Mutations in a minibinder against a Lachnospiraceae cold shock domain-containing protein

The starting design was a helical minibinder of 65 residues that set its first two helices against a cold shock domain-containing protein from Lachnospiraceae. All structures were predicted, and every binding outcome was computed from them rather than measured.

Target sequence: MQGTVKNFGKSYGFICGENDKEYFVHYSNLKAGYKRLHSGDYVEFTPEENDKGLIAVNVVPVLTLKMMKDKARKENLYLKPRKDMFGITVWLVVDQNDVIQAGEQEGMSLRELNEYFS

Starting binder sequence: MIIEEIEEIMDYLIDLVMKSGSGEAFREFLSLAMEFYDNKDSGDEELFREILDKLKELRRRVKAQ

Folding the sequences together gives this model.
């Protein structure tokens, strides 16, 4: 299952899954080499439902800000962070003169950026 | 600073709740955490006080085990 990281604190956070359900994620459930997530990260995870609730395991980032920054740089474009109405990080696409090219109204997710630069 | 106090208590509690093995304590923690983060930017001070009180009660119960 895929989803967007809503928030991640020191040790845990929540993922908004593609099914619109929220999944708890603890840092111990990230795949090896990852210690934390960031708001707006696009992740893949295995959903678990048990007597403790909805839990995300085997979590790995799929789309990251670094990937989108690298794509934007190739086109002389830059990403500016914003927060959406739920507090999730989204981005504006601007040019060298700080002129907004995309995302002016609501900002863009990493998925939308990936499509924009495709 | 009620938001900061809530965050501090939750950071303290998550490891204890997970170690306790209590599914009930874990579900209560998750419910409170989800409600808090869904409303963190709302400015609803009454809601935050209710969440904080419930977190303090959960802390007492988990520590008593």
């Amino acid at each position: 299952m895929q989803g967007t990281v809503k928030n991640f604190g020191k040790s845990y956070g929540f993922i908004c899954g593609e099914n619109d359900k929220e999944y708890f994620v603890h840092y111990s459930n990230l795949k090896a080499g990852y210690k934390r997530l960031h708001s707006g990260d696009y992740v893949e995870f295995t959903p678990e439902e048990n007597d403790k609730g909805l839990i995300a395991v085997n979590v790995v980032p799929v789309l990251t800000l670094k990937m989108m920054k690298d794509k934007a740089r190739k086109e002389n474009l830059y990403l500016k962070p914003r927060k959406d109405m739920f507090g999730i990080t989204v981005w504006l696409v601007v040019d060298q003169n700080d002129v907004i090219q995309a995302g002016e109204q609501e900002g863009m997710s990493l998925r939308e950026l990936n499509e924009y630069f495709s | 600073m009620i938001i900061e106090e809530i965050e501090e208590i939750m950071d303290y509690l998550i490891d204890l709740v997970m170690k306790s093995g209590s599914g009930e304590a874990f579900r209560e923690f998750l419910s409170l955490a989800m409600e808090f983060y869904d409303n963190k930017d709302s400015g609803d001070e009454e809601l935050f006080r209710e969440i904080l009180d419930k977190l303090k009660e959960l802390r007492r119960r988990v520590k008593a085990q």

The binder covered an aromatic patch formed by the target's strand residues Y12, F14, F24 and H26. From helix 1, binder I14 lay against target Y12 and F24, and binder M18 against H26. Helix 2 supplied F26, F29, L30, A33, M34 and Y37, which between them covered target Y12, F14 and F24 and reached N7, K52 and I55. At one end, binder R27 hydrogen-bonded to the backbone of target D51. At the other, binder D38 formed a salt bridge with target K6, close to the like charge of E22.

Each mutant was made from, and compared with, the best design so far, called the reference. All mutations were in the binder.

1. With D11->Q + M18->H + R27->W in place, the binder was predicted to underperform the reference. D11 had grazed target K10 and Y12, M18 had rested on target H26, and R27 had lain along target D51 and K52. The mutant could not be placed reliably on the target. Tryptophan is unlikely to reproduce arginine's hydrogen bond to the D51 backbone, but the three mutations could not be assessed separately.

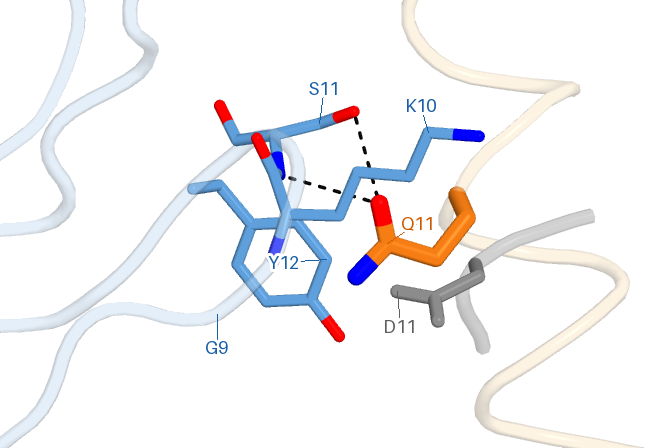
D11->Q near target K10, S11 and Y12, with the old side chain gray, the new one orange and target residues blue. The close-ups each come from a single predicted structure, whose polar contacts are dashed; a bond that most other predictions lack is treated as absent in the text.

2. For the F26->M mutant, predicted affinity rose relative to the reference. In helix 2, F26 had touched target F24, K52 and I55, and methionine kept F24 and K52 while giving up I55. Since the gain came without a new partner, a flexible hydrophobic chain may simply have fitted between the F24 ring and the aliphatic part of K52 better than a rigid ring did. This mutant became the reference.

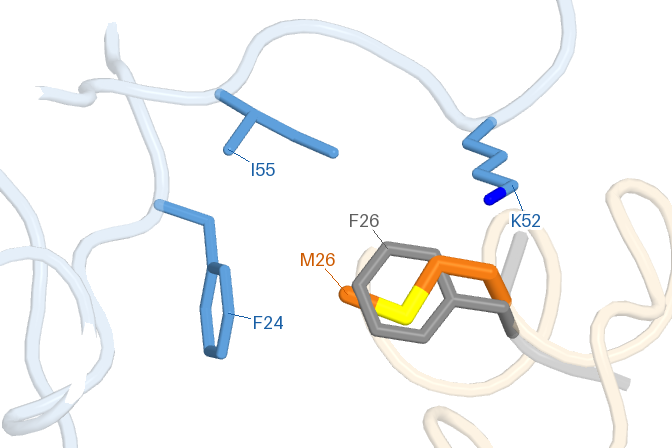
F26->M with target F24, K52 and I55.

3. The modelled interface after M26->W was plausibly less stable. The contacts of methionine with target F24 and K52 gave way to an uncertain binding mode. With phenylalanine also inferior to methionine, the result suggested that large, rigid rings were awkward in this space.

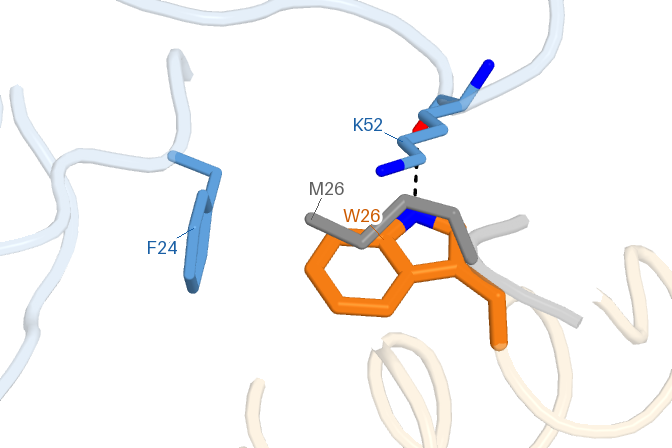
M26->W with target F24 and K52.

4. With G21->N + G23->A + M26->E in place, the binder was predicted to fall far short of the reference. Loop residue G21 had made no lasting contact, G23 had only brushed target D51 and K52, and M26 had sat against target F24 and K52. No dependable complex emerged. Burying a carboxylate against F24 would be costly, which made M26->E a likely contributor, although losing two glycines could also have altered the turn into helix 2.

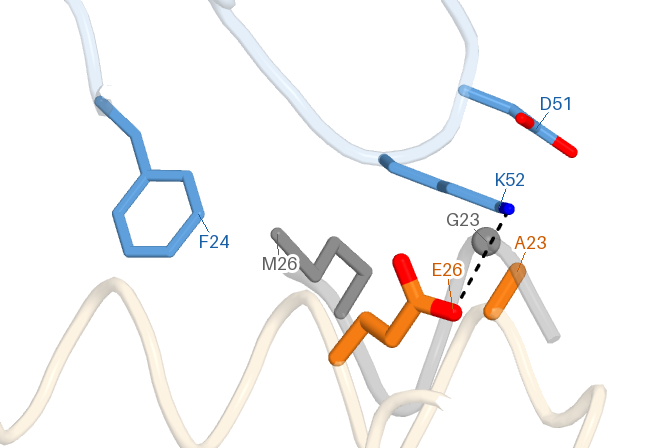
M26->E and G23->A with target F24, D51 and K52.

5. For the A33->Y mutant, predicted affinity fell sharply. The methyl group of A33, in helix 2, had sat directly against target F14, and with tyrosine the binder found no well-defined position. The helix probably approached the target's aromatic surface too closely here to admit another ring.

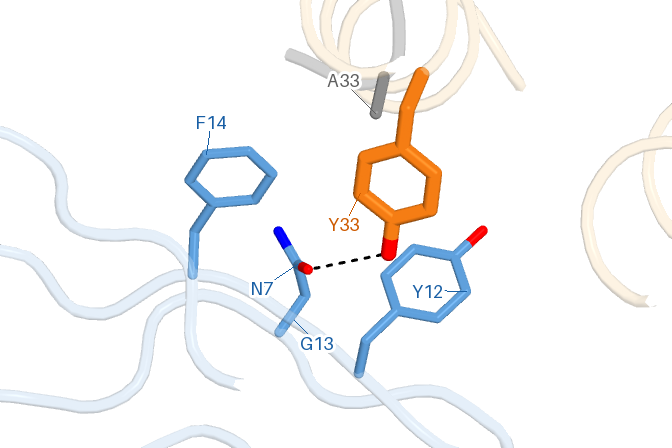
A33->Y with target N7, Y12, G13 and F14.

6. The modelled interface after D11->L + M18->V + D38->L was plausibly much less stable. D11 had lain against target K10, M18 against target H26, and D38 had paired with target K6. The mutant's placement was unresolved. It removed acidic groups beside two target lysines and shortened the side chain facing H26, and any of these changes could have contributed.

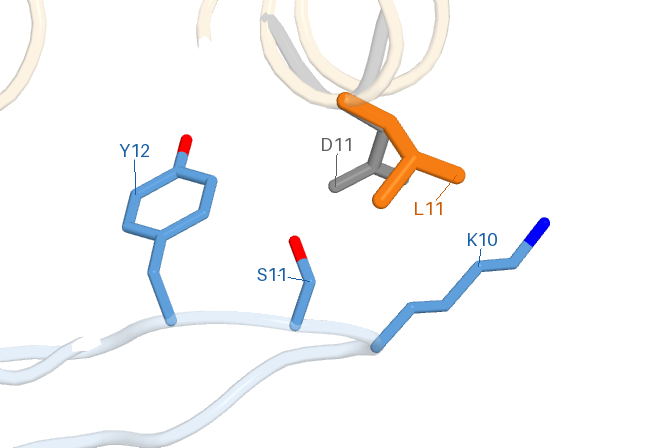
D11->L with target K10, S11 and Y12, the mutant being laid onto the earlier design's pose.

7. With M26->A + Y37->L + D38->I in place, the binder was predicted to perform far below the reference. The mutations struck both ends of the helix 2 contact surface: M26 at target F24 and K52, Y37 at target N7, Y12 and F14, and the D38 salt bridge to target K6. The prediction settled on no trustworthy arrangement, and the share of each mutation remained unknown.

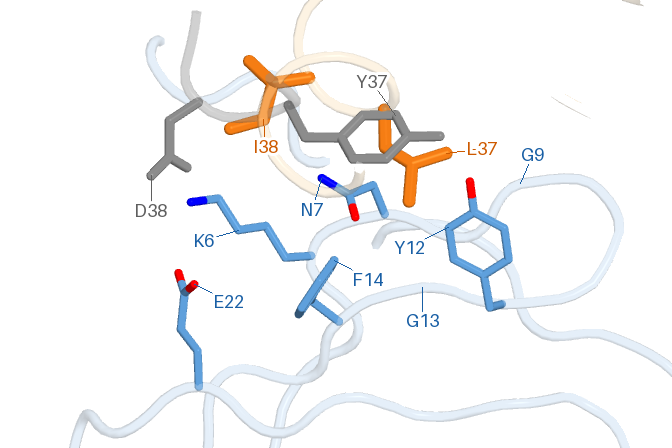
Y37->L and D38->I with target K6, N7, Y12, F14 and E22.

8. For the M10->I mutant, predicted affinity fell. M10, in helix 1, had leaned on target Y12, whereas the isoleucine mutant could not be positioned with confidence. Isoleucine is also hydrophobic, so shape was the likelier cause: its branch next to the backbone may have crowded Y12 or the binder's own helices.

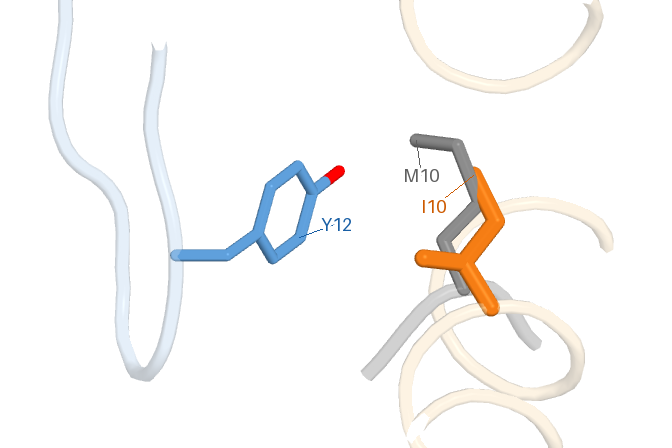
M10->I with target Y12.

9. The modelled interface after G23->A was plausibly more stable. Glycine, near the start of helix 2, had scarcely reached target D51 and K52, while alanine made proper contact with both. The methyl group probably filled a small gap against this target loop, and alanine also favors a helix more than glycine does. The same mutation had been part of mutant 4, whose loss therefore more likely came from its other changes. G23->A joined F26->M in the reference.

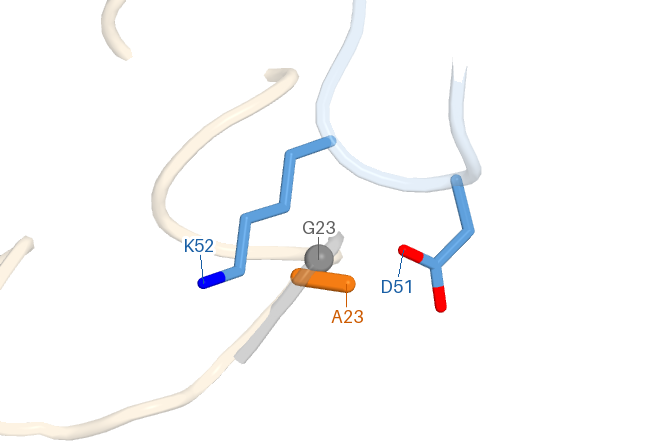
G23->A with target D51 and K52.

10. With D38->P in place, the binder was predicted to underperform the reference. The salt bridge to target K6 disappeared, and proline made no persistent contact. Binder Y37 also left target N7 and hydrogen-bonded to target Y12. Relief from the like charge of target E22 apparently did not compensate, although distortion of the helix by proline may have mattered as much as the lost charge pair.

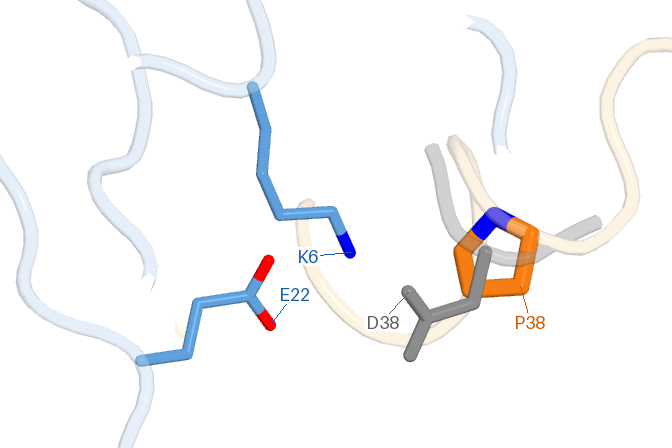
D38->P with target K6 and E22.

11. For the D11->W mutant, predicted affinity dropped. Tryptophan kept the aspartate's contact with target K10 and added one with Y12, while binder Y37 again traded target N7 for a hydrogen bond to Y12. The added contact did not explain the loss. A small acidic residue may have suited the neighborhood of K10 better than a bulky ring.

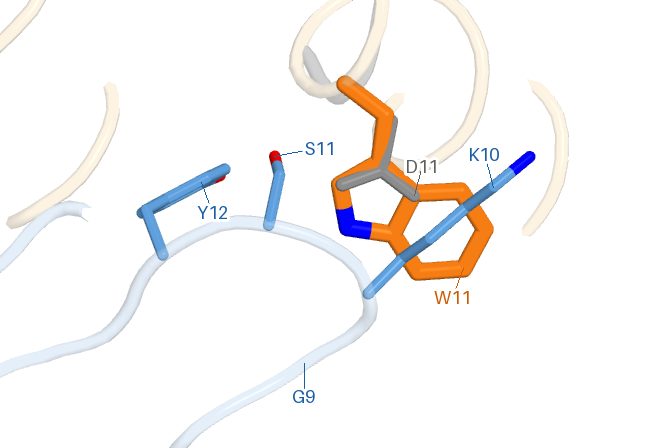
D11->W with target K10, S11 and Y12.

12. The modelled interface after M26->A was plausibly far less stable. Alanine still touched target K52 but no longer reached F24. Binder M18 moved from target H26 to F24 and formed a backbone hydrogen bond to K52, and binder A23 lost its contact with K52. This rearrangement suggested that shortening residue 26 left a cavity that its neighbors filled poorly. Together with mutants 2 and 3, it pointed to a need for reach without excess bulk.

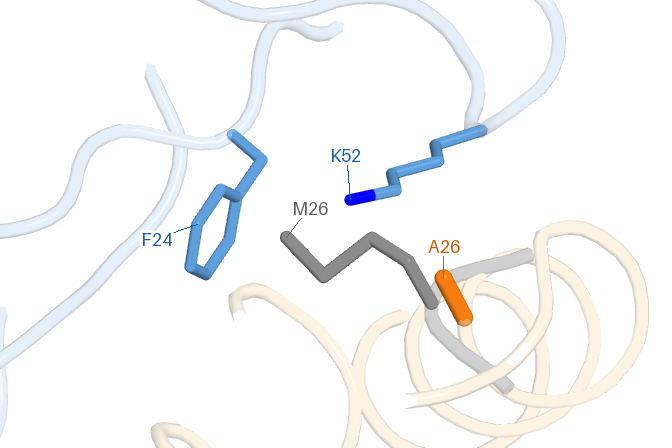
M26->A with target F24 and K52.

13. With L30->I in place, the binder was predicted to outperform the reference. Leucine, in the middle of helix 2, had contacted target F24, and isoleucine contacted both F14 and F24. The two residues are isomers, so moving the branch point probably let the same hydrophobic volume span both rings. L30->I was carried forward with F26->M and G23->A.

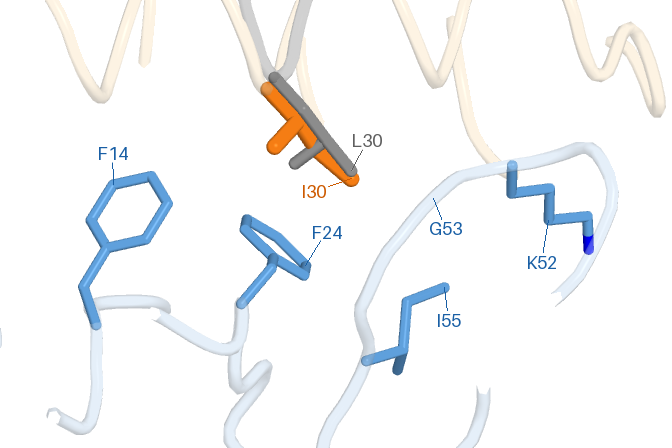
L30->I with target F14, F24, K52 and I55.

14. For the A33->P mutant, predicted affinity declined. Proline retained the contact with target F14 and added Y12. However, proline lacks the amide hydrogen needed for helical hydrogen bonding, and strain in helix 2 may have outweighed the extra contact.

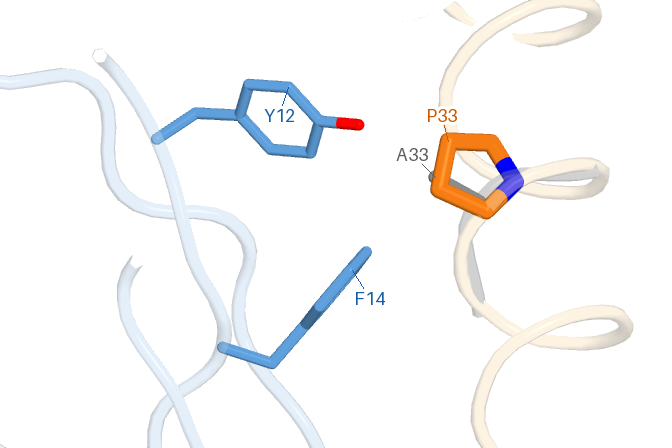
A33->P with target Y12 and F14.

15. The modelled interface after D11->P + M18->L + A33->G was plausibly less stable. P11 still met target K10, L18 still met target H26, and binder I14 gained a contact with H26. G33, however, only skimmed target F14, against which alanine had rested. The missing methyl group and the introduction of two helix-weakening residues were both reasonable explanations, but neither was isolated.

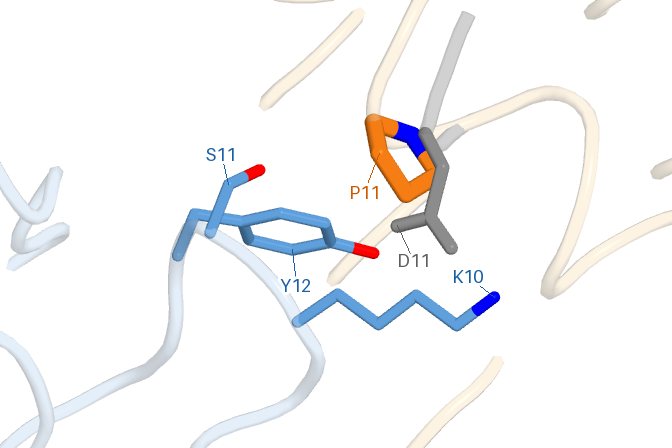
D11->P with target K10, S11 and Y12.

16. With A23->D in place, the binder was predicted to roughly match the reference. In the current reference, A23 touched target D51. Aspartate touched both D51 and K52 but brought its negative charge close to that of D51, and binder I30 gained a contact with target I55. The added contacts and the repulsion may have offset each other. Alanine was retained.

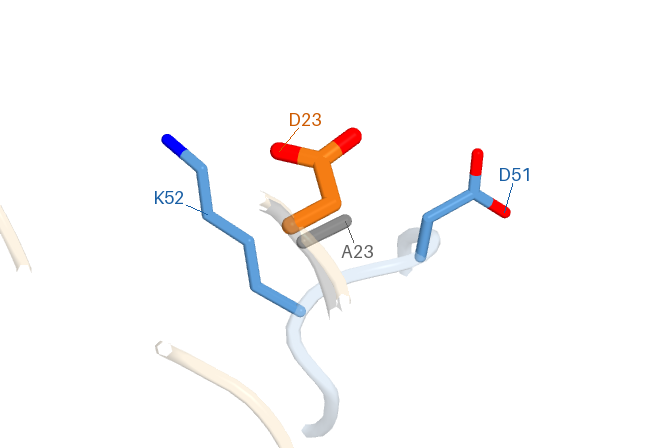
A23->D with target D51 and K52.

17. For the F29->K + A33->F + D38->S mutant, predicted affinity fell steeply. F29 had covered target Y12 and F24, A33 had faced target F14, and D38 had paired with target K6. No reliable binding geometry was obtained. A ring at position 33 echoed mutant 5, but placing a charge on the aromatic patch and removing the salt bridge could also have been responsible.

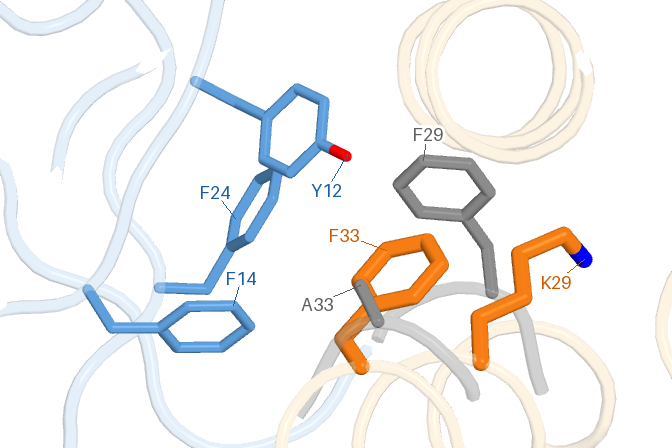
A33->F and F29->K with target Y12, F14 and F24.

18. The modelled interface after M10->A + K19->A + Y37->T was plausibly more stable. A10 preserved the contact with target Y12, and position 19 stayed clear of the target with either residue. Y37, which by this stage lay only against target Y12, gave way to a threonine that touched target K6, N7 and F14 and hydrogen-bonded to N7. Elsewhere, binder D11 gained contact with target S11 and a hydrogen bond to its backbone, binder I14 reached target H26, and binder M34 lost contact with target E22. Smaller side chains on either side of Y12 may have let the helices settle closer, but no single mutation could be credited. All three were kept.

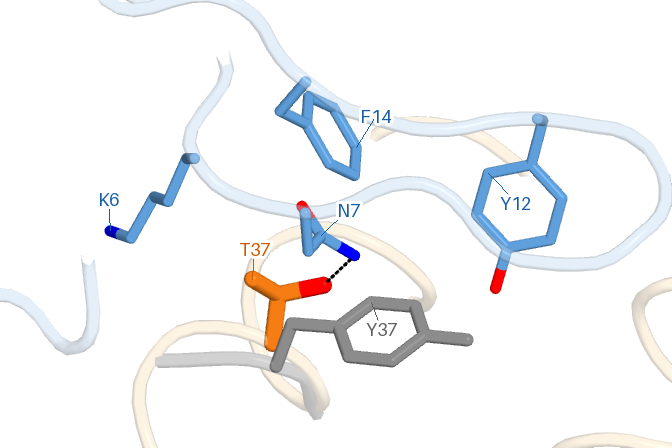
Y37->T with target K6, N7, Y12 and F14.

Mutant 18 was the best design overall. It carried M10->A + K19->A + G23->A + F26->M + L30->I + Y37->T, had a confidently modelled interface, and was predicted to bind far better than the starting design.

Final binder sequence: MIIEEIEEIADYLIDLVMASGSAEAMREFISLAMEFTDNKDSGDEELFREILDKLKELRRRVKAQ

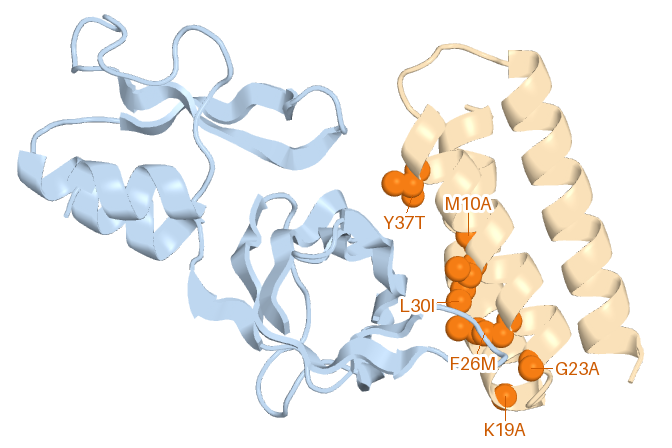
The final complex, with the target pale blue, the binder pale orange and side chains that differ from the start shown as orange spheres.

For this target, the predictions favored a closely fitted hydrophobic surface over target Y12, F14, F24 and H26, supplied by binder I14, M18, M26, F29, I30, A33 and M34. Single mutations gave the clearest preferences: flexible methionine at position 26 against target F24 and K52, isoleucine at position 30 across F14 and F24, and alanine at position 33 against F14. Position 23 favored alanine over glycine and tolerated aspartate. Alanine at 10 and threonine at 37 were supported only as part of a combination.

Around this core, the favored design kept polar contacts from binder D11 to target S11, D15 to H26, R27 to the D51 backbone, T37 to N7 and D38 to K6, although their individual contributions were not established. The predictions argued against large rings at binder positions 11, 26 and 33, truncation to alanine at 26, isoleucine at 10, and proline at 33 or 38. Overall, they favored side chains that fitted the available space and preserved the helices over those that merely touched more of the target.